A nanobody on a helical face: reading the predicted effect of each swap

The target is a tail assembly chaperone from Micrococcaceae, and the binder is a nanobody of 122 residues. The structures and the verdicts on binding are all computed; nothing here has been measured.

Target sequence: MPVSKSRKGGRSTKKQYSFVKFEFEGFNDPFELPSFEQMPIGIIEAMEKGNISKIVGWLDSAGVDKSTLDDFRELSQEEVMPFTEAWGNGQPVGLGNSES

Starting nanobody: QVQLVESGGGSVQAGGSLRLSCAASGSISNIFFVGWYRQAPGKQRELVAAIIGPNRIVYADFVKGRFTISRDNAKNTVYLQMNSLKPEDTAVYYCKAVELDLSGGSKAYFYWGQGTQVTVSS

Folding the sequences together gives this model.
Amino acid sequence: MPVSKSRKGGRSTKKQYSFVKFEFEGFNDPFELPSFEQMPIGIIEAMEKGNISKIVGWLDSAGVDKSTLDDFRELSQEEVMPFTEAWGNGQPVGLGNSES
Amino acid sequence: QVQLVESGGGSVQAGGSLRLSCAASGSISNIFFVGWYRQAPGKQRELVAAIIGPNRIVYADFVKGRFTISRDNAKNTVYLQMNSLKPEDTAVYYCKAVELDLSGGSKAYFYWGQGTQVTVSS
Repeated sequence: MPVSKSRKGGRSTKKQYSFVKFEFEGFNDPFELPSFEQMPIGIIEAMEKGNISKIVGWLDSAGVDKSTLDDFRELSQEEVMPFTEAWGNGQPVGLGNSES
Repeated sequence: QVQLVESGGGSVQAGGSLRLSCAASGSISNIFFVGWYRQAPGKQRELVAAIIGPNRIVYADFVKGRFTISRDNAKNTVYLQMNSLKPEDTAVYYCKAVELDLSGGSKAYFYWGQGTQVTVSS
């Protein structure tokens, strides 16, 4: 009986995301989140299934800071779509060689 | 409550085109996920295309560039333009929406339309 190879699984190095920055009414600080267009397929499936903890877990693993995640968790039902619109139109934040 | 109503289905010969509409009544303007699904007789419902947020679009592999999903926010309507239709595209097409509430206890809400029949004859 053939046995499948043992797999480590996962990526060999941590994936880096391009971040965007945007303000959203009702919050003191701007949001900095990974680019909406870089969302992995598995997170799109989570959204389709309403798996909020997996969505938040992805943002955490992508490097979103704790206070930003806390603000994200405050979004009410009527805020989610306007928020995703702001997110999709956010201003790129440089990766790597950017000068600030 | 949100109600989704599909329209635009019908019969067409192979190679033809149809445009499906999914119109929302109620507060769908806050819906972050809208997708088209299809179900042929005896098969499981399968994703065809979806829009996530303002502009993230995904398509099932079988679409192969033949279908285009789009949204008209002013009309609160999502469209599926179906070109180069094949007999295997024959199915009932459904619209699905997902709302999230991240506050408090966190909740997800799911809405389905009644479906619209697409029949493609050879």

Numbering runs sequentially along each chain. The site poses a mixed chemical problem. Target helices offer greasy side chains, among them Ile44, Met47, Ile52, Phe72 and Val80, but charged and polar ones sit close by: Glu48, Lys49, Glu74, Gln77 and Glu78. A binder has to bury the first group while satisfying the second. In the starting model, the CDR3 residue Leu102 reaches the greasy patch, Lys96 forms a salt bridge with target Glu48, and the CDR2 residue Arg56 hydrogen-bonds to the target's backbone. Each design below changes the best design so far, which at the outset is the starting nanobody.

1. The first design makes one swap in CDR3, Asp101Val. It is predicted to be very harmful, and the starting nanobody stays the best design so far. Asp101 sits against target Ser76 and Gln77. With Val101 the model finds no settled placement. Valine is greasy and cannot hydrogen-bond through its side chain, which probably suits these polar neighbours poorly.

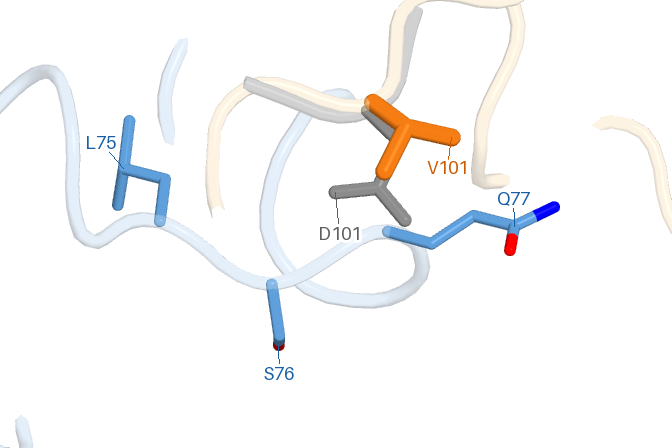
Close-up of Asp101Val with target Leu75, Ser76 and Gln77; the old side chain is gray, the new one orange and the target's residues blue. Only one of the repeated predictions is pictured each time, with dashes for its possible hydrogen bonds; the description keeps to bonds found in a majority of the models.

2. The next design swaps Ala108Leu, also in CDR3. The modelled interaction gets much weaker, so the start is kept. Ala108 lies against target Gly50, a small residue meeting a small residue. Leucine is considerably larger, and the likely reading is that there is no room for it. The nanobody's position is no longer defined in the model.

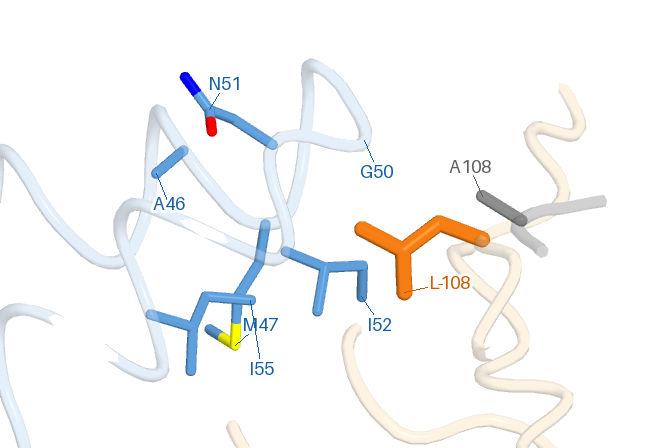
Close-up of Ala108Leu with target Ala46, Met47, Gly50, Asn51, Ile52 and Ile55.

3. This design pairs Ile52Arg in CDR2 with Ser103Arg in CDR3. It is expected to reduce affinity greatly and is set aside. The binder's Ile52 packs against target Phe36 and Ile44; Ser103 touches Glu74 and pairs backbone to backbone with Arg73 and Leu75. Arg103 would bring a positive charge near Glu74, but Arg52 puts another among greasy residues, a plausible cost. The two effects cannot be separated.

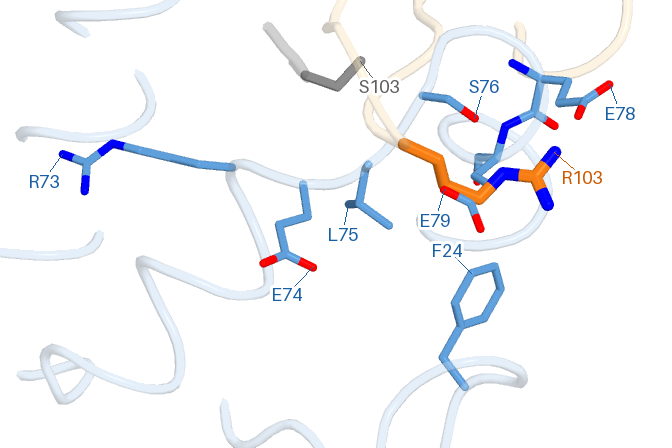
Close-up of Ser103Arg, laid onto the earlier design's pose, with target Phe24, Arg73, Glu74, Leu75, Ser76, Glu78 and Glu79.

4. Four swaps come together here: Asn30Trp in CDR1 and Gly53Asn/Asn55Ser/Arg56Phe in CDR2. The result is a far poorer predicted binder, and the start remains the reference. Asn30 packs on target Glu78, while Gly53 and Asn55 make only light contact. Arg56 does more: its side chain hydrogen-bonds to the backbone of Phe36, Glu37 and Met39. Phenylalanine cannot replace those bonds, which may contribute to the loss.

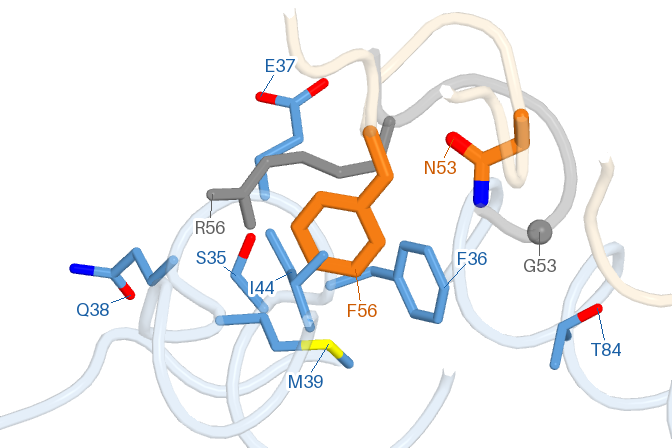
Close-up of Arg56Phe and Gly53Asn, laid onto the earlier design's pose, with target Ser35, Phe36, Glu37, Gln38, Met39, Ile44 and Thr84.

5. This design combines Phe32Asn in CDR1 with Gly104Ser/Ser106Gly/Lys107Thr in CDR3. It is predicted to strengthen binding and becomes the best design so far. Phe32 packed on target Met47 and Val80; Asn32 keeps only Val80. Gly106 touches target Ile52 more lightly than Ser106 did, and positions 104 and 107 change little. Elsewhere, the binder's Ile52 now reaches Met47 and Pro54 reaches Met81. Those greasy contacts may repay what Phe32 gave up, but no single swap can be credited.

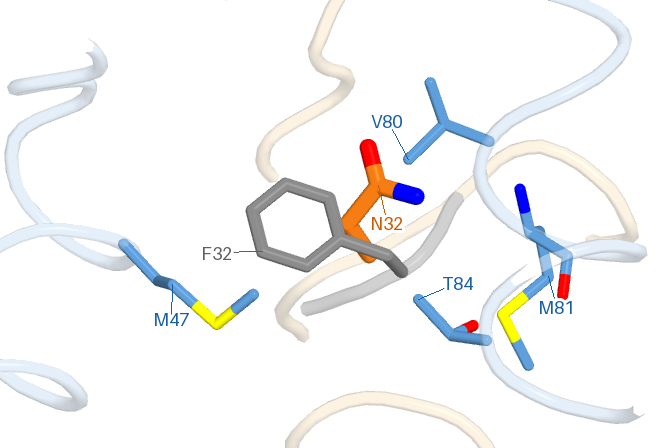
Close-up of Phe32Asn with target Met47, Val80, Met81 and Thr84.

6. Building on that design, Gly106Ile/Phe110Tyr changes two CDR3 positions. Together they are predicted to be severely harmful, and neither is carried forward. Gly106 just grazes target Ile52, and Phe110 packs on Lys49. Tyrosine keeps the ring and adds a hydroxyl; isoleucine adds real bulk where there was no side chain. That bulk is a possible culprit, though the pair leaves it untested.

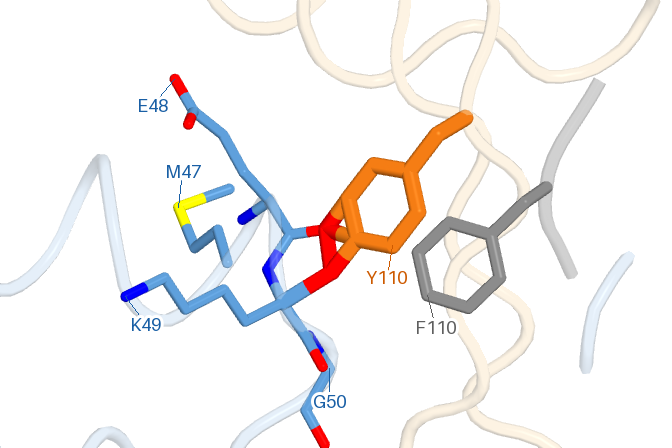
Close-up of Phe110Tyr with target Met47, Glu48, Lys49 and Gly50.

7. Next come Phe33Lys in CDR1 and Thr107Leu in CDR3. Predicted binding weakens drastically, so the best design so far is unchanged. Phe33 packs on target Glu48, where a lysine might look attractive for its opposite charge. The model nevertheless fails to place this variant. Perhaps charge does not make up for the lost aromatic ring, but Thr107, lightly touching target Ile52, changed as well.

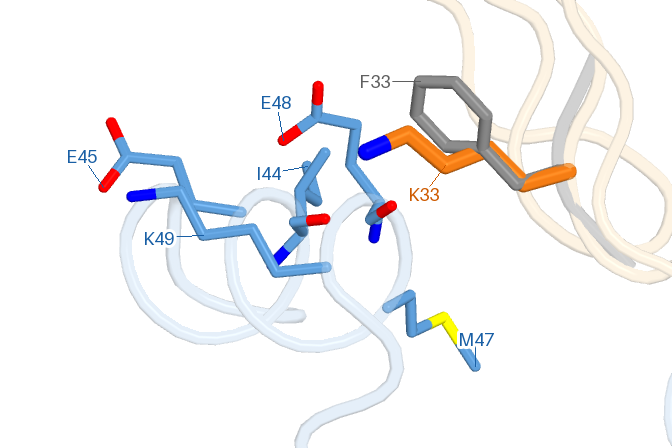
Close-up of Phe33Lys, laid onto the earlier design's pose, with target Ile44, Glu45, Met47, Glu48 and Lys49.

8. Ser29Phe in CDR1 is joined by Ile52Met in CDR2. This is a much poorer predicted binder, and it is dropped. Ser29 makes slight contact with target Met81; the binder's Ile52 packs on Phe36, Ile44 and Met47. Methionine is still greasy, so lost greasiness does not explain the result. The contacts leave open which swap does the damage.

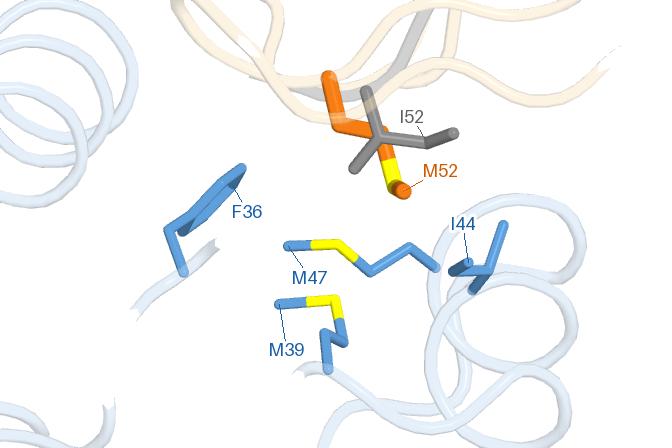
Close-up of Ile52Met with target Phe36, Met39, Ile44 and Met47.

9. A single swap, Phe33Leu, returns to CDR1. The modelled interaction again gets far weaker, and Phe33 is retained. Its contact is with target Glu48. Leucine is greasy too but has no ring, and this time nothing else changes. The inference is that the aromatic side chain itself matters here.

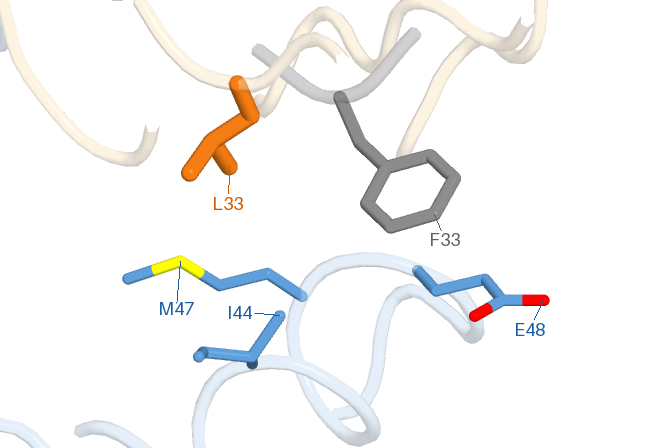
Close-up of Phe33Leu with target Ile44, Met47 and Glu48.

10. This design carries Asn32Phe in CDR1 and Leu102Ser/Gly106Ser/Thr107Ser in CDR3. It is expected to cut affinity heavily, and the best design so far stands. Two of the swaps restore starting residues, Phe32 and Ser106. Leu102 packs among target Ile52, Phe72, Arg73, Leu75 and Val80, and also pairs through its backbone with Leu75. Serine is small and polar, a likely poor filler for that patch, although four changes are mixed together.

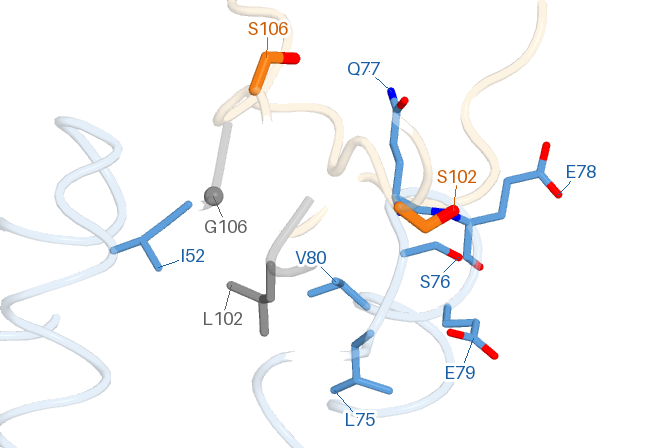
Close-up of Leu102Ser and Gly106Ser, laid onto the earlier design's pose, with target Ile52, Leu75, Ser76, Gln77, Glu78, Glu79 and Val80.

11. Val98His/Phe110Arg alters two CDR3 residues. The pair is predicted to be strongly harmful and goes no further. Val98 packs on target Glu48 and Phe110 on Lys49. Arginine would set a positive charge beside the positive Lys49, so repulsion is a reasonable suspicion. The part played by histidine remains unknown, since the variant has no dependable modelled position.

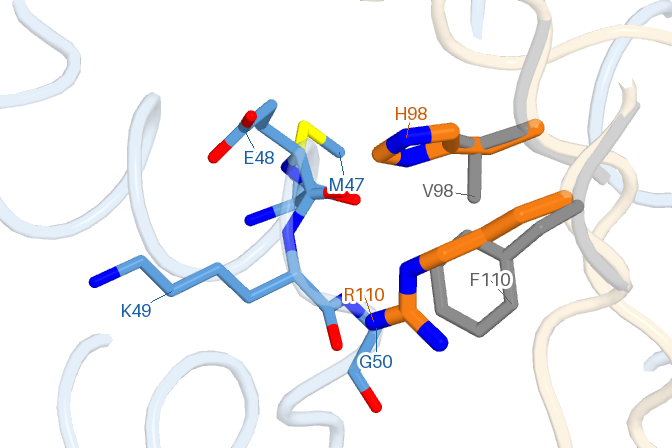
Close-up of Val98His and Phe110Arg, laid onto the earlier design's pose, with target Met47, Glu48, Lys49 and Gly50.

12. Here Phe33Val in CDR1, Pro54Ala in CDR2 and Ser103Asn/Thr107Ile in CDR3 are made at once. Binding is predicted to weaken by a large margin; all four are discarded. Phe33 rests on target Glu48, Pro54 on Met81, Thr84 and Glu85, and Ser103 on Glu74, with a backbone pairing to Leu75. Valine lacks the ring at position 33, which may matter, but the other swaps could contribute.

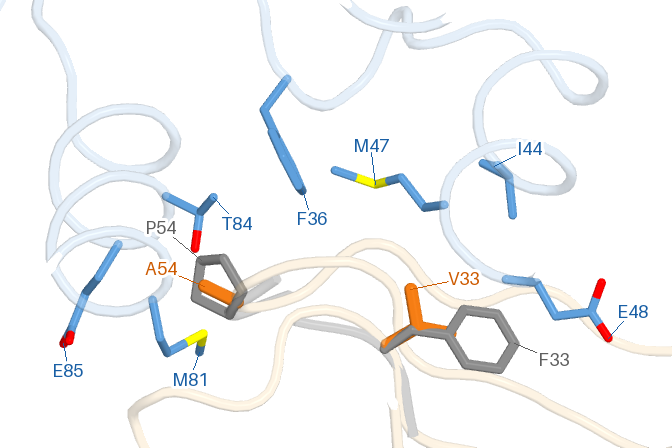
Close-up of Pro54Ala and Phe33Val, laid onto the earlier design's pose, with target Phe36, Ile44, Met47, Glu48, Met81, Thr84 and Glu85.

13. The swaps are Asn30Asp/Phe33Gly in CDR1 and Val98Tyr/Leu102Met in CDR3. This proves a far poorer predicted binder, leaving the best design so far in place. Asn30 lightly touches target Glu78 and Met81, Phe33 and Val98 both pack on Glu48, and Leu102 fills the greasy patch. Glycine removes the whole side chain at position 33, a probable loss of packing. The remaining effects are tangled.

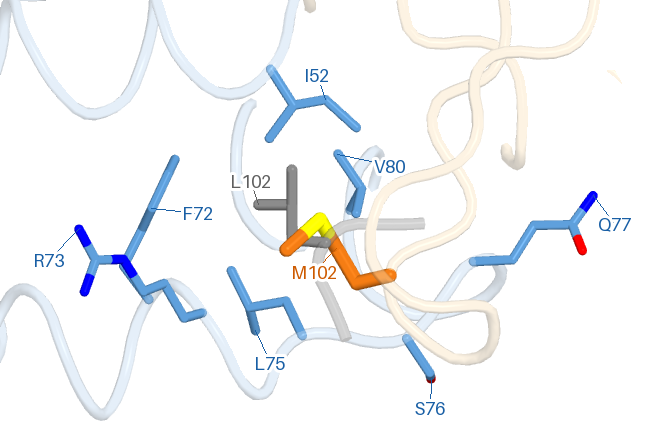
Close-up of Leu102Met, laid onto the earlier design's pose, with target Ile52, Phe72, Arg73, Leu75, Ser76, Gln77 and Val80.

14. Arg56Leu in CDR2 is made with Tyr111Pro in CDR3. The design is predicted to be very damaging to binding, and Arg56 and Tyr111 both stay. Arg56 packs on target Phe36, Glu37, Met39 and Ile44, and its side chain hydrogen-bonds to the backbone of Glu37 and Met39. Leucine can pack but cannot form those bonds, a likely handicap. Tyr111 only brushes Gln77, yet proline's effect is not isolated.

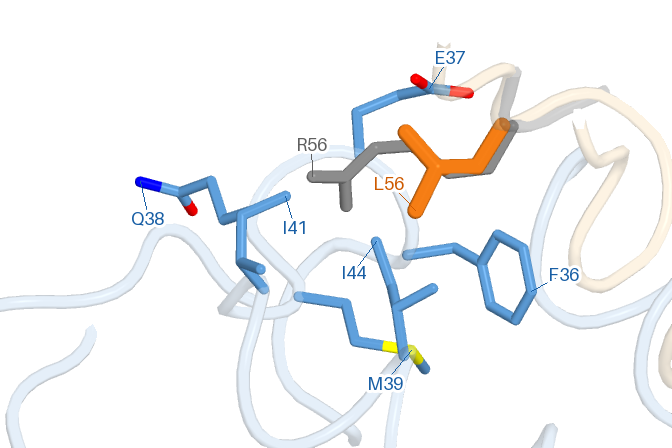
Close-up of Arg56Leu, laid onto the earlier design's pose, with target Phe36, Glu37, Gln38, Met39, Ile41 and Ile44.

15. Asp101Ile is made alone. It is expected to reduce affinity severely, so Asp101 is kept. As before, the aspartate lies against target Ser76 and Gln77. Isoleucine, like valine, is greasy and lacks a polar group, and the model cannot settle on a placement. Both single swaps point to a need for polarity here.

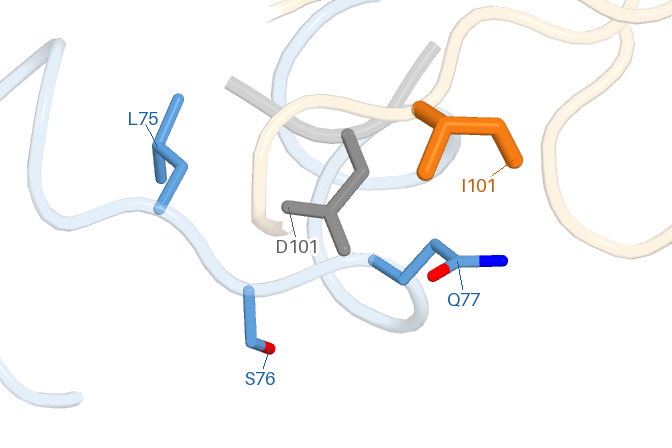
Close-up of Asp101Ile with target Leu75, Ser76 and Gln77.

16. Gly106Asn is another lone CDR3 swap. The modelled interaction becomes much weaker, and Gly106 is retained. This variant does have readable contacts: Asn106 packs on target Ile52, where glycine only grazed it, but Leu102 no longer packs on Val80. A larger side chain at 106 may gain a local contact at the expense of a better one nearby.

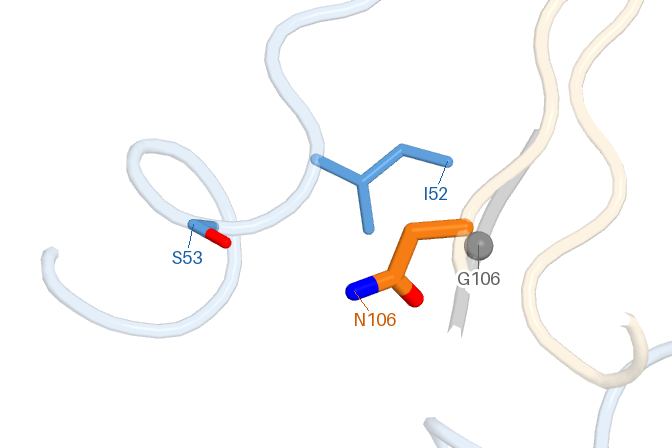
Close-up of Gly106Asn with target Ile52 and Ser53.

17. Two CDR3 aromatics change in Tyr109Trp/Tyr111Ser. The design is predicted to be helpful and becomes the best design so far. Trp109 still packs on target Gln77, as Tyr109 did, while Ser111 gives up a marginal touch on the same residue. Asp101, itself unchanged, gains a side-chain hydrogen bond to the backbone of Gln77. That bond may help, but the two swaps cannot be credited separately.

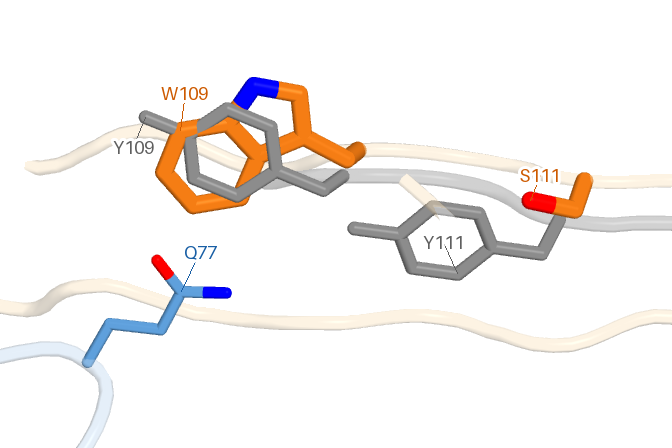
Close-up of Tyr109Trp and Tyr111Ser with target Gln77.

18. Ile31Phe, in CDR1, is made on top of that design. It is a better predicted binder and is carried forward. Both Ile31 and Phe31 make only marginal contact with target Met81. Phenylalanine adds an aromatic ring, but the listed contacts do not explain the gain.

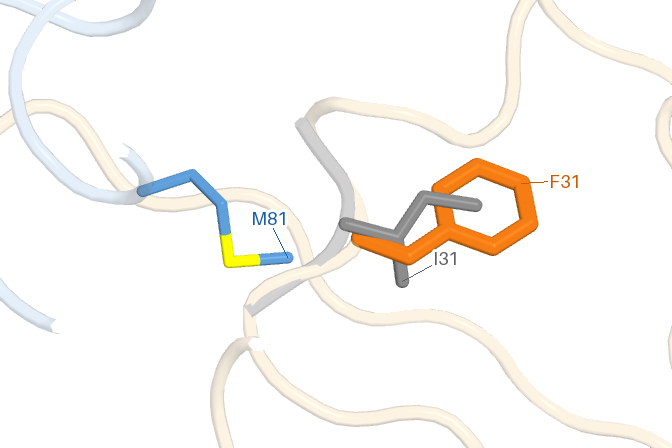
Close-up of Ile31Phe with target Met81.

The design with Ile31Phe is the best overall, and it is predicted to bind far better than the starting nanobody. It also carries Phe32Asn, Gly104Ser, Ser106Gly, Lys107Thr, Tyr109Trp and Tyr111Ser.

Final nanobody: QVQLVESGGGSVQAGGSLRLSCAASGSISNFNFVGWYRQAPGKQRELVAAIIGPNRIVYADFVKGRFTISRDNAKNTVYLQMNSLKPEDTAVYYCKAVELDLSSGGTAWFSWGQGTQVTVSS

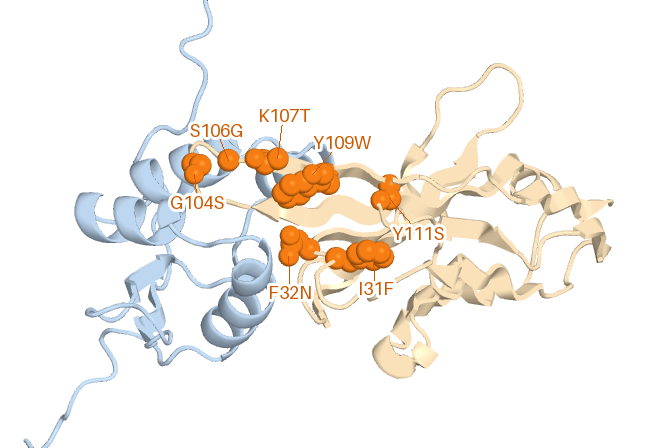
The whole final complex, with the target pale blue, the binder pale orange and the side chains that differ from the start shown as orange spheres.

What does this target want from a binder? The predictions favor a greasy CDR3 side chain at position 102, where leucine packs among target Ile52, Phe72, Leu75 and Val80; serine and methionine there appeared only in losing combinations. They favor an aromatic residue at 33, beside Glu48. Leucine failed there alone, and lysine, valine and glycine failed in company.

Polar partners matter as well. Position 101 is best left as aspartate, facing Ser76 and Gln77, since valine and isoleucine each failed alone. Position 56 seems to need arginine, whose side chain bonds to the target's backbone, though phenylalanine and leucine were tried only alongside other swaps. Lys96, never varied, keeps its salt bridge with Glu48.

Size is the other lesson. Alanine suits position 108 against Gly50, and leucine does not. Glycine is favored over asparagine at 106, even though asparagine gains a contact. Position 52 of the binder holds isoleucine in every favored design, but its replacements were never tested alone. At 110, phenylalanine is the safe choice by the same limited evidence, and a positive charge near Lys49 looks unwise.

Finally, tryptophan at 109 with serine at 111 is favored as a pair, and phenylalanine at 31 on its own. Asparagine at 32 is favored only as part of its group. Avoid greasy swaps at 101 and added bulk at 106 or 108, and do not judge a swap by its new contact alone.